Antibody variants against aldoketomutase

Target, aldoketomutase: MLQFLHTRIRVSDLERTIAFYEKLGFELTKRMISPQGNQLAYVGIPGSKHLLELCWSADYDVQVPEDLMHTAIGVDDIMAACADLEAQGIEIWPENWKSALPAVPEGKSKIAFVTDPDGYEVELIENH

Starting antibody, with VH and VL each numbered sequentially: VH: QITLKESGPTLVKPTQTLTLTCTVSGFSLTDANVHWIRQPPGKALEWLGVIKFNGIKNYNAAFMSRLTITKDNSKNQVVLTMNNMDPVDTATYYCARSRIRRHYLNYWGQGTLVTVSS VL: DIQMTQSPSSLSASVGDRVTITCKASQDIGMKVAWYQQKPGKAPKLLIYDTYFSFTGVPDRFSGSGYGTDFTFTISSLQPEDIATYFCQQLKSYPSTFGQGTKLEIK

The two are predicted to dock like this:
Amino acid sequence: MLQFLHTRIRVSDLERTIAFYEKLGFELTKRMISPQGNQLAYVGIPGSKHLLELCWSADYDVQVPEDLMHTAIGVDDIMAACADLEAQGIEIWPENWKSALPAVPEGKSKIAFVTDPDGYEVELIENH
Amino acid sequence: QITLKESGPTLVKPTQTLTLTCTVSGFSLTDANVHWIRQPPGKALEWLGVIKFNGIKNYNAAFMSRLTITKDNSKNQVVLTMNNMDPVDTATYYCARSRIRRHYLNYWGQGTLVTVSS
Amino acid sequence: DIQMTQSPSSLSASVGDRVTITCKASQDIGMKVAWYQQKPGKAPKLLIYDTYFSFTGVPDRFSGSGYGTDFTFTISSLQPEDIATYFCQQLKSYPSTFGQGTKLEIK
Repeated sequence: MLQFLHTRIRVSDLERTIAFYEKLGFELTKRMISPQGNQLAYVGIPGSKHLLELCWSADYDVQVPEDLMHTAIGVDDIMAACADLEAQGIEIWPENWKSALPAVPEGKSKIAFVTDPDGYEVELIENH
Repeated sequence: QITLKESGPTLVKPTQTLTLTCTVSGFSLTDANVHWIRQPPGKALEWLGVIKFNGIKNYNAAFMSRLTITKDNSKNQVVLTMNNMDPVDTATYYCARSRIRRHYLNYWGQGTLVTVSS
Repeated sequence: DIQMTQSPSSLSASVGDRVTITCKASQDIGMKVAWYQQKPGKAPKLLIYDTYFSFTGVPDRFSGSGYGTDFTFTISSLQPEDIATYFCQQLKSYPSTFGQGTKLEIK
């Protein structure tokens, strides 16, 4: 049996990134130092086994090219989620999400994006 | 509410150095990129350069030899320095904001007219 | 550098008319174009980004279309407050470049 345990991303400021993912509903589950001396923090959503492994080291220059990768999380009420995140200072894409998301036809997915402190995008997808 | 405001001299003599400051409010300079754009009277907009959320800069090659953009995140200030000004550099100078991963300029300062003449 | 060639340079139309402005990029920029409105003595305002998407608070009469090198900006029913200069910007690469603008007047 295979399990998909975690995905690593390089971050420029471990505490700042932890705080960002906590606003999205992630919880810090573990910290450690890797054999190579990297500082690691694991964040996850309660009820989901897969973790995001945040990796920091002093000499790593974090560069996130456009369209390199993104993660996706499911939300039960995307309008409520986007409103809550915006109230916490996180910008929502598309810019006109308050009018655009309600206009999505029945049967199509409502989606939005947010951007973490290093430029990694997180997709929000409304659960059916 | 997101705002940007340009400040600095409105009259500069040829060969002098122009220094303009863009003061921002309603967002952190670590969460967005700030661009400088100019518009000569009655002419097209001309992109000068950008300083990104992480401090990386990109300049228009046409101005690269005399242009410097710096920022101070704690003061909410982005500074444009342009050496060796010439009357052809007379323009309204704008600072404008883009998101980290998006390049469109969603908020602009009001602009400041800089006249270069003896 | 990527050049943006905008047409027409000026346009006169009546209230209620459909207005179309085009930009041609010198190379393929995918959907990476934005459209701005600039009124006399004022800073530009973003209307449309990434070809199709409206900025917050932009009326539905403003829209965009295109892909690759040919892009169109449309005002479906011209209003008196739409008197302005409109211009496109390519978003694909630095240096970011702008069209020369279209001055729109009401006749």

All structures and binding changes here are computed predictions, not laboratory measurements.

1. VH Tyr104, in CDR-H3, lies against target Glu95 and hydrogen-bonds to it. Does methionine in place of Tyr104 make a better binder? No, it is predicted to make a far worse one, so the starting design remains the current lead. The variant has no reliable modelled placement on the target. Methionine lacks both the ring and the hydroxyl, which suggests that Glu95 needs more than a hydrophobic neighbor here.

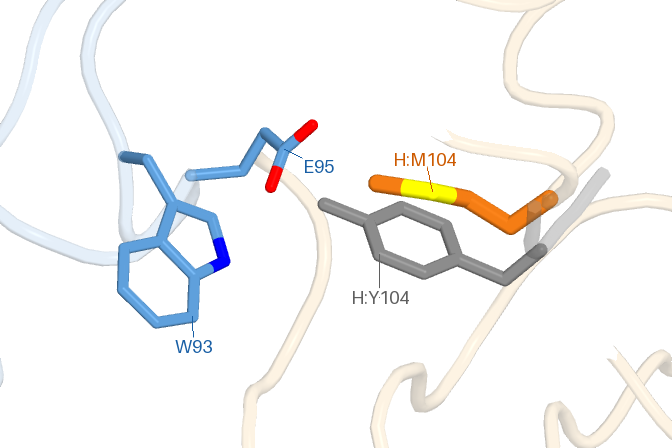
Methionine in place of VH Tyr104 near target Trp93 and Glu95, with the old side chain gray, the new one orange and target residues blue. Only one of the repeated predictions is pictured each time, with dashes for its possible hydrogen bonds; the description keeps to bonds found in a majority of the models.

2. VH Arg101, in CDR-H3, hydrogen-bonds to the target backbone at Val64, Pro65 and Gly119 and rests against Glu66, Thr115, Gly119 and Glu121. With lysine in place of Arg101, which way would binding move? Probably nowhere: the prediction stays about flat, and arginine is kept. Lysine retains the bonds to Val64 and Pro65 and still touches Gly119, so a slimmer hydrogen-bond donor appears sufficient.

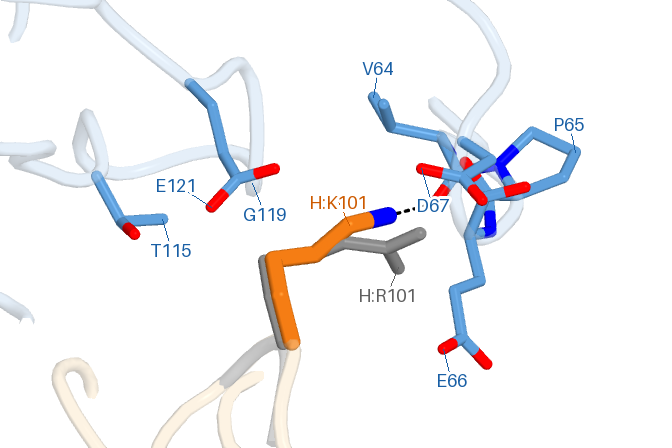
Lysine in place of VH Arg101, with target Val64, Pro65, Glu66 and Gly119.

3. VL Phe55, in CDR-L2, sits against target Glu95. Is glutamine in place of Phe55 a gain, a loss or a wash? A large predicted loss, and the current lead stands. No dependable structure of the complex emerges. The ring may provide a firm surface for Glu95, or support nearby antibody loops, in a way that flexible, polar glutamine cannot.

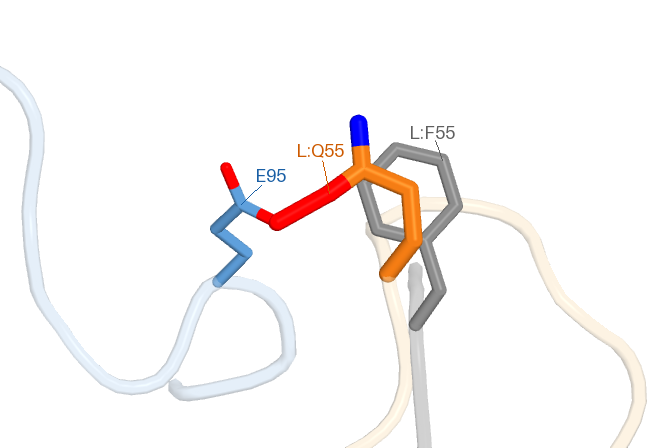
Glutamine in place of VL Phe55, with target Glu95.

4. VH Arg102, in CDR-H3, lies against target Trp93 and forms a salt bridge with Glu121, while VL Thr56, in CDR-L2, hydrogen-bonds to the backbone of target Glu95. What do alanine in place of Arg102 and tyrosine in place of Thr56 do to the complex? They are predicted to weaken it greatly, and neither is kept. The binding geometry becomes uncertain. Alanine removes charge and reach while tyrosine adds bulk, and either could be responsible.

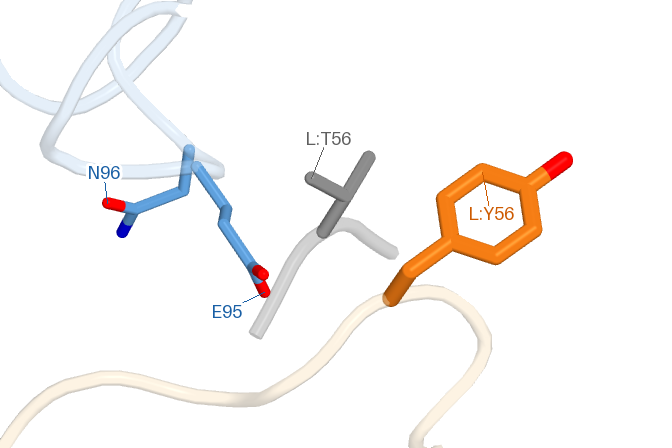
Tyrosine in place of VL Thr56, with target Glu95 and Asn96.

5. VH Ile56, in CDR-H2, only grazes target Gln63. Does lysine in place of Ile56 improve the binder? Yes, predicted binding improves, and this variant becomes the current lead. Lysine forms a salt bridge with target Asp61. The benefit may come from that pairing, from replacing a little-used hydrophobic group in polar surroundings, or from both.

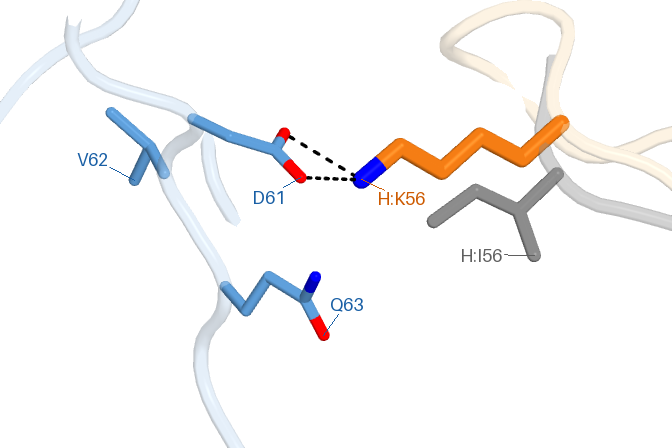
Lysine in place of VH Ile56, with target Asp61, Val62 and Gln63.

6. In CDR-H3, VH Arg97 forms a salt bridge with target Glu91. VH Arg99 forms another with target Glu95, lies against Glu91 and Trp93, and hydrogen-bonds to the backbone of Glu91 and Ile92. If the current lead acquires tyrosine in place of both arginines, where does binding go? Most likely far downward, so both arginines stay. The antibody cannot be placed with confidence. Losing two positive charges beside two glutamates is a plausible cause, though the substitutions cannot be judged separately.

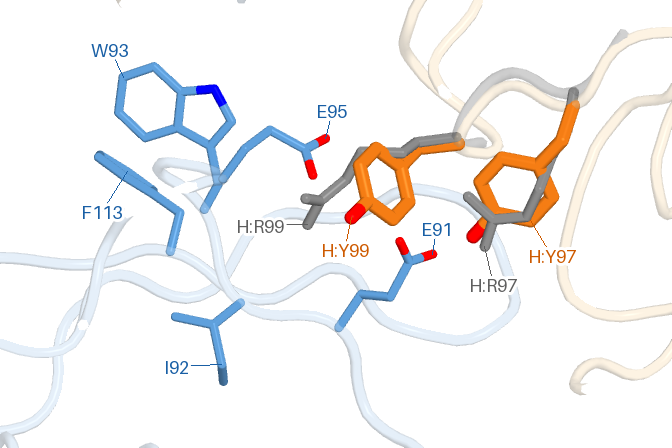
Tyrosines in place of VH Arg97 and Arg99, overlaid on the earlier design's pose, with target Glu91, Ile92, Trp93 and Glu95.

7. VL Phe53, in CDR-L2, rests on target Trp93. Leucine in place of Phe53: gain, loss or wash? A predicted wash, and phenylalanine stays. Leucine also rests on Trp93, while VH Arg101 gains contact with target Glu121 and VH Tyr104 gains a hydrogen bond to Trp93. Hydrophobic contact seems to be enough here, with or without a ring.

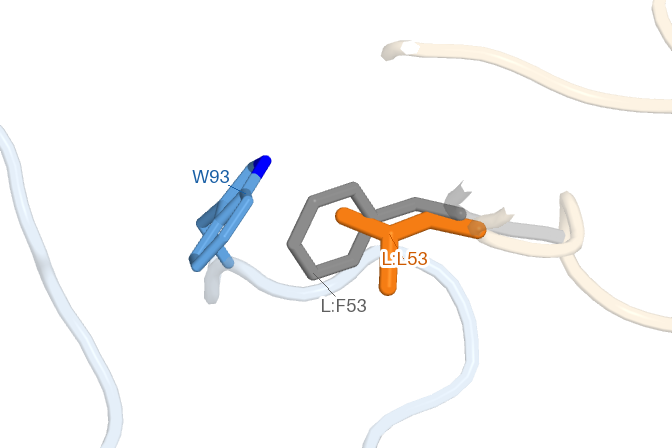
Leucine in place of VL Phe53, with target Trp93.

8. VH Tyr104 touches and hydrogen-bonds to target Glu95, whereas VL Ser54, in CDR-L2, merely brushes target Glu95 and Asn96. How do aspartate in place of Tyr104 and glutamate in place of Ser54 affect the strength of the complex? They weaken it sharply in the prediction and are dropped. There is no trustworthy structure to inspect. Both put negative charge near Glu95, so repulsion is plausible, but losing the tyrosine could be enough, as the methionine variant suggests.

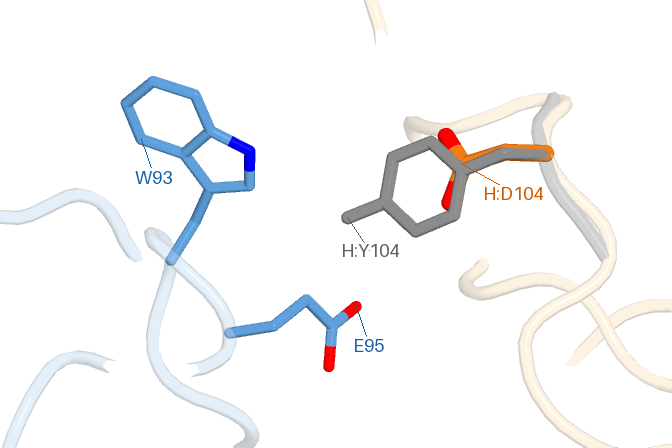
Aspartate in place of VH Tyr104, overlaid on the earlier design's pose, with target Trp93 and Glu95.

9. In the current lead, VH Arg101 hydrogen-bonds to the target backbone at Pro65 and Gly119 and touches Glu66 and Thr115. VH Arg102 still engages target Trp93 and Glu121. Do lysine in place of Arg101 and serine in place of Arg102 make a better binder? No, a much worse one is predicted, and neither is carried forward. The new contacts cannot be read reliably. Since lysine alone is tolerated in the starting design, suspicion falls on the short serine, although it is not tested alone.

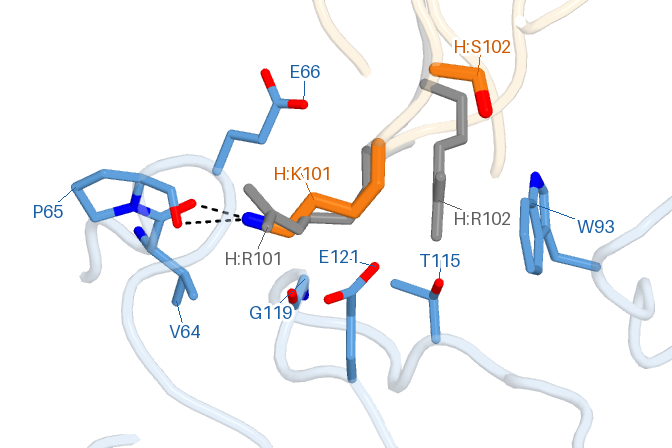
Lysine in place of VH Arg101 and serine in place of VH Arg102, with target Pro65, Trp93, Gly119 and Glu121.

10. VH Thr30, in CDR-H1, hydrogen-bonds to target Arg16 through both backbone and side chain. With arginine in place of Thr30, which direction would binding take? Upward, by the prediction, making this the current lead. Arg30 forms a salt bridge with target Asp13 and lies against Arg16 despite their like charges. Elsewhere, VH Tyr104 gains a hydrogen bond to target Trp93. Reaching the aspartate probably outweighs the repulsion and the lost hydrogen bonds.

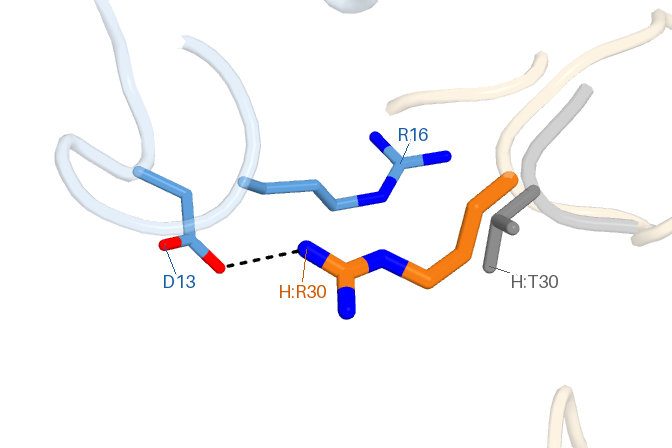
Arginine in place of VH Thr30, with target Asp13 and Arg16.

11. VH Arg101 now touches target Glu66 and Gly119, bonds to the Gly119 backbone and forms a salt bridge with Glu121. Nearby VH His103 has no consistent target contact. What do glutamine in place of Arg101 and arginine in place of His103 do to the complex? They are predicted to strengthen it, and both join the current lead. Gln101 hydrogen-bonds to the target backbone at Val64 and Gly119, and Arg103 forms a salt bridge with Glu66. The VL Ser54 backbone gains a bond to target Asn96, while VH Arg102 loses its bridge to Glu121. The pair may move positive charge to a more useful spot while preserving backbone bonding, but neither substitution can take sole credit.

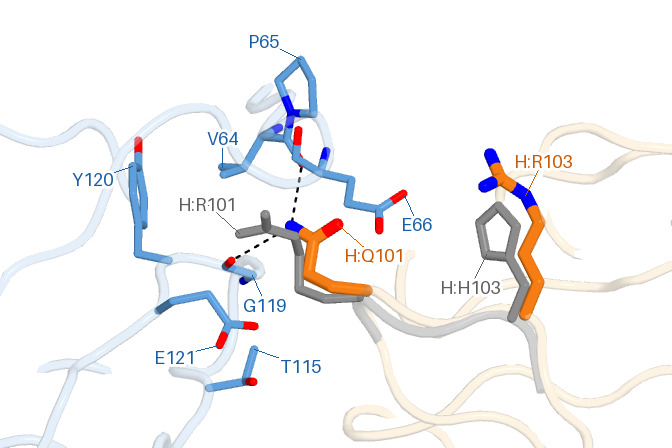
Glutamine in place of VH Arg101 and arginine in place of VH His103, with target Val64, Glu66, Gly119 and Glu121.

12. VH Lys56 pairs with target Asp61 and leans on Gln63. Is histidine in place of Lys56 a gain, a loss or a wash? The computed result is a wash, so lysine remains. Histidine hydrogen-bonds to both Asp61 and Gln63, suggesting that another polar side chain can serve without a salt bridge.

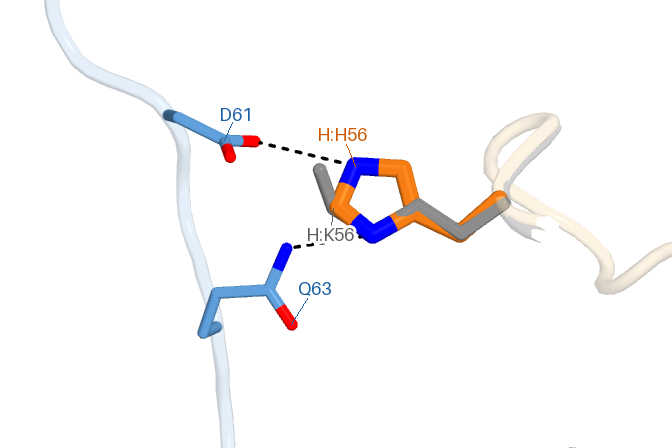
Histidine in place of VH Lys56, with target Asp61 and Gln63.

13. VH Arg102 now just lies against target Trp93. Does isoleucine in place of Arg102 improve the binder? No, predicted binding is far worse, and arginine stays. Isoleucine scarcely reaches Trp93, and VH Asn106 loses its hydrogen bond to target Glu95. Because the Glu121 bridge is already absent, the likely explanation is that arginine's length and flat, charged tip suit the tryptophan ring better than a short, branched hydrocarbon does.

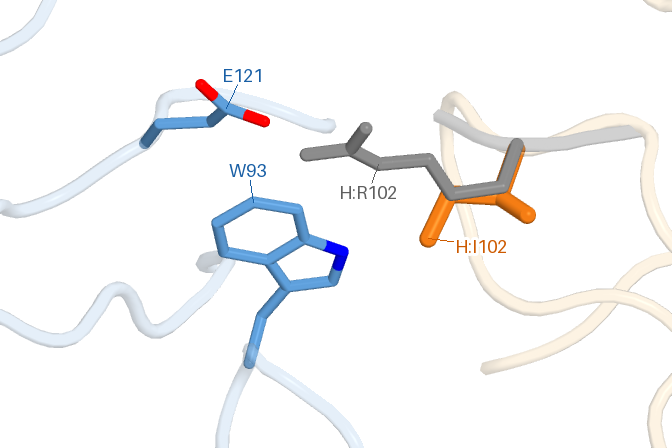
Isoleucine in place of VH Arg102, with target Trp93 and Glu121.

14. VH Lys56 still contacts target Asp61 and Gln63. If the current lead takes threonine in place of Lys56, which way would binding move? Probably nowhere: the prediction is about level, and lysine is retained. Threonine only skims Gln63 and makes no salt bridge. The bridge therefore looks dispensable in this background, and lysine's earlier advantage may partly reflect the removal of isoleucine. The contacts alone do not settle it.

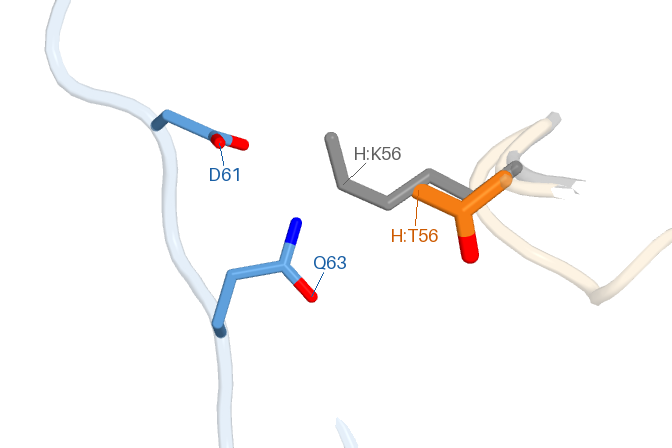
Threonine in place of VH Lys56, with target Asp61 and Gln63.

15. VH Arg99 bonds to the target backbone at Glu91 and Ile92, lies against Glu91 and Trp93, and pairs with Glu95. Valine in place of Arg99: gain, loss or wash? A large predicted loss, so arginine is kept. Valine makes only glancing contact with Glu91 and Glu95, although VH Arg102 regains its bridge to target Glu121. Valine presumably lacks the reach, charge and hydrogen-bond donors that this loop requires.

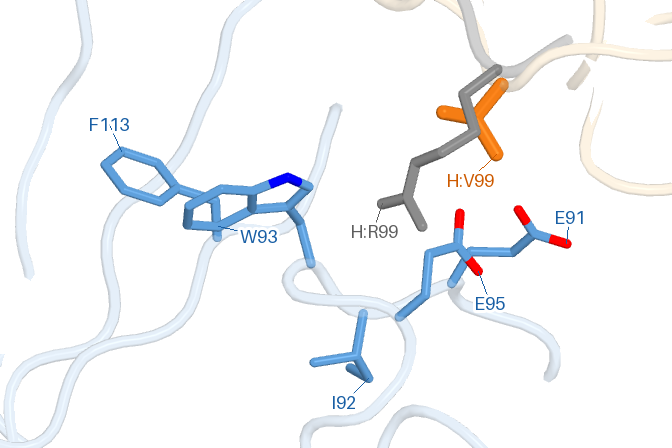
Valine in place of VH Arg99, with target Glu91, Ile92, Trp93 and Glu95.

The best design overall is variant 11, which carries VH Arg30, Lys56, Gln101 and Arg103 with VL unchanged. Its interface is modelled with confidence, and it is predicted to bind far better than the start.

Final sequence: VH: QITLKESGPTLVKPTQTLTLTCTVSGFSLRDANVHWIRQPPGKALEWLGVIKFNGKKNYNAAFMSRLTITKDNSKNQVVLTMNNMDPVDTATYYCARSRIQRRYLNYWGQGTLVTVSS VL: DIQMTQSPSSLSASVGDRVTITCKASQDIGMKVAWYQQKPGKAPKLLIYDTYFSFTGVPDRFSGSGYGTDFTFTISSLQPEDIATYFCQQLKSYPSTFGQGTKLEIK

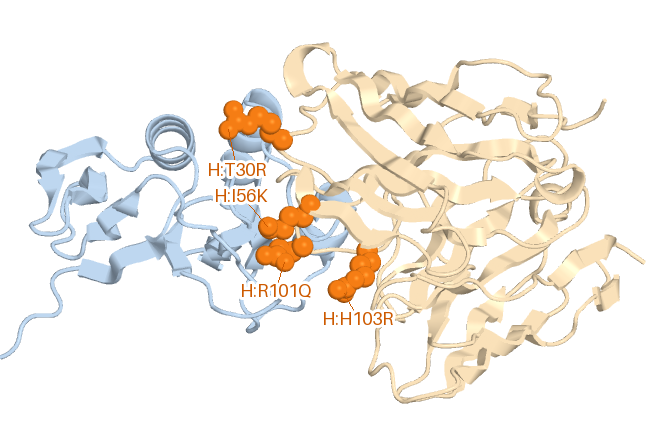
The whole final complex, with the target pale blue, the antibody pale orange and side chains that differ from the start as orange spheres.

The predictions favor a binder built around the target loop from Glu91 to Glu95. They call for long, positive side chains at VH Arg99 and Arg102, and for aromatic rings beside Glu95 at VH Tyr104 and VL Phe55. A single substitution at each of these four brings a large predicted loss. VH Arg97 also pairs with target Glu91, though its own contribution is untested.

Around that core, the predictions favor VH Arg30 reaching target Asp13, and the combination of a hydrogen-bond donor at VH position 101 for the target backbone with VH Arg103 for target Glu66. There is more freedom at VH position 56, where polar lysine, histidine and threonine fare alike, and at VL position 53, where phenylalanine or leucine can cover target Trp93. They argue against shortening the core arginines, removing the rings beside Glu95 and, less certainly, adding negative charge near that glutamate.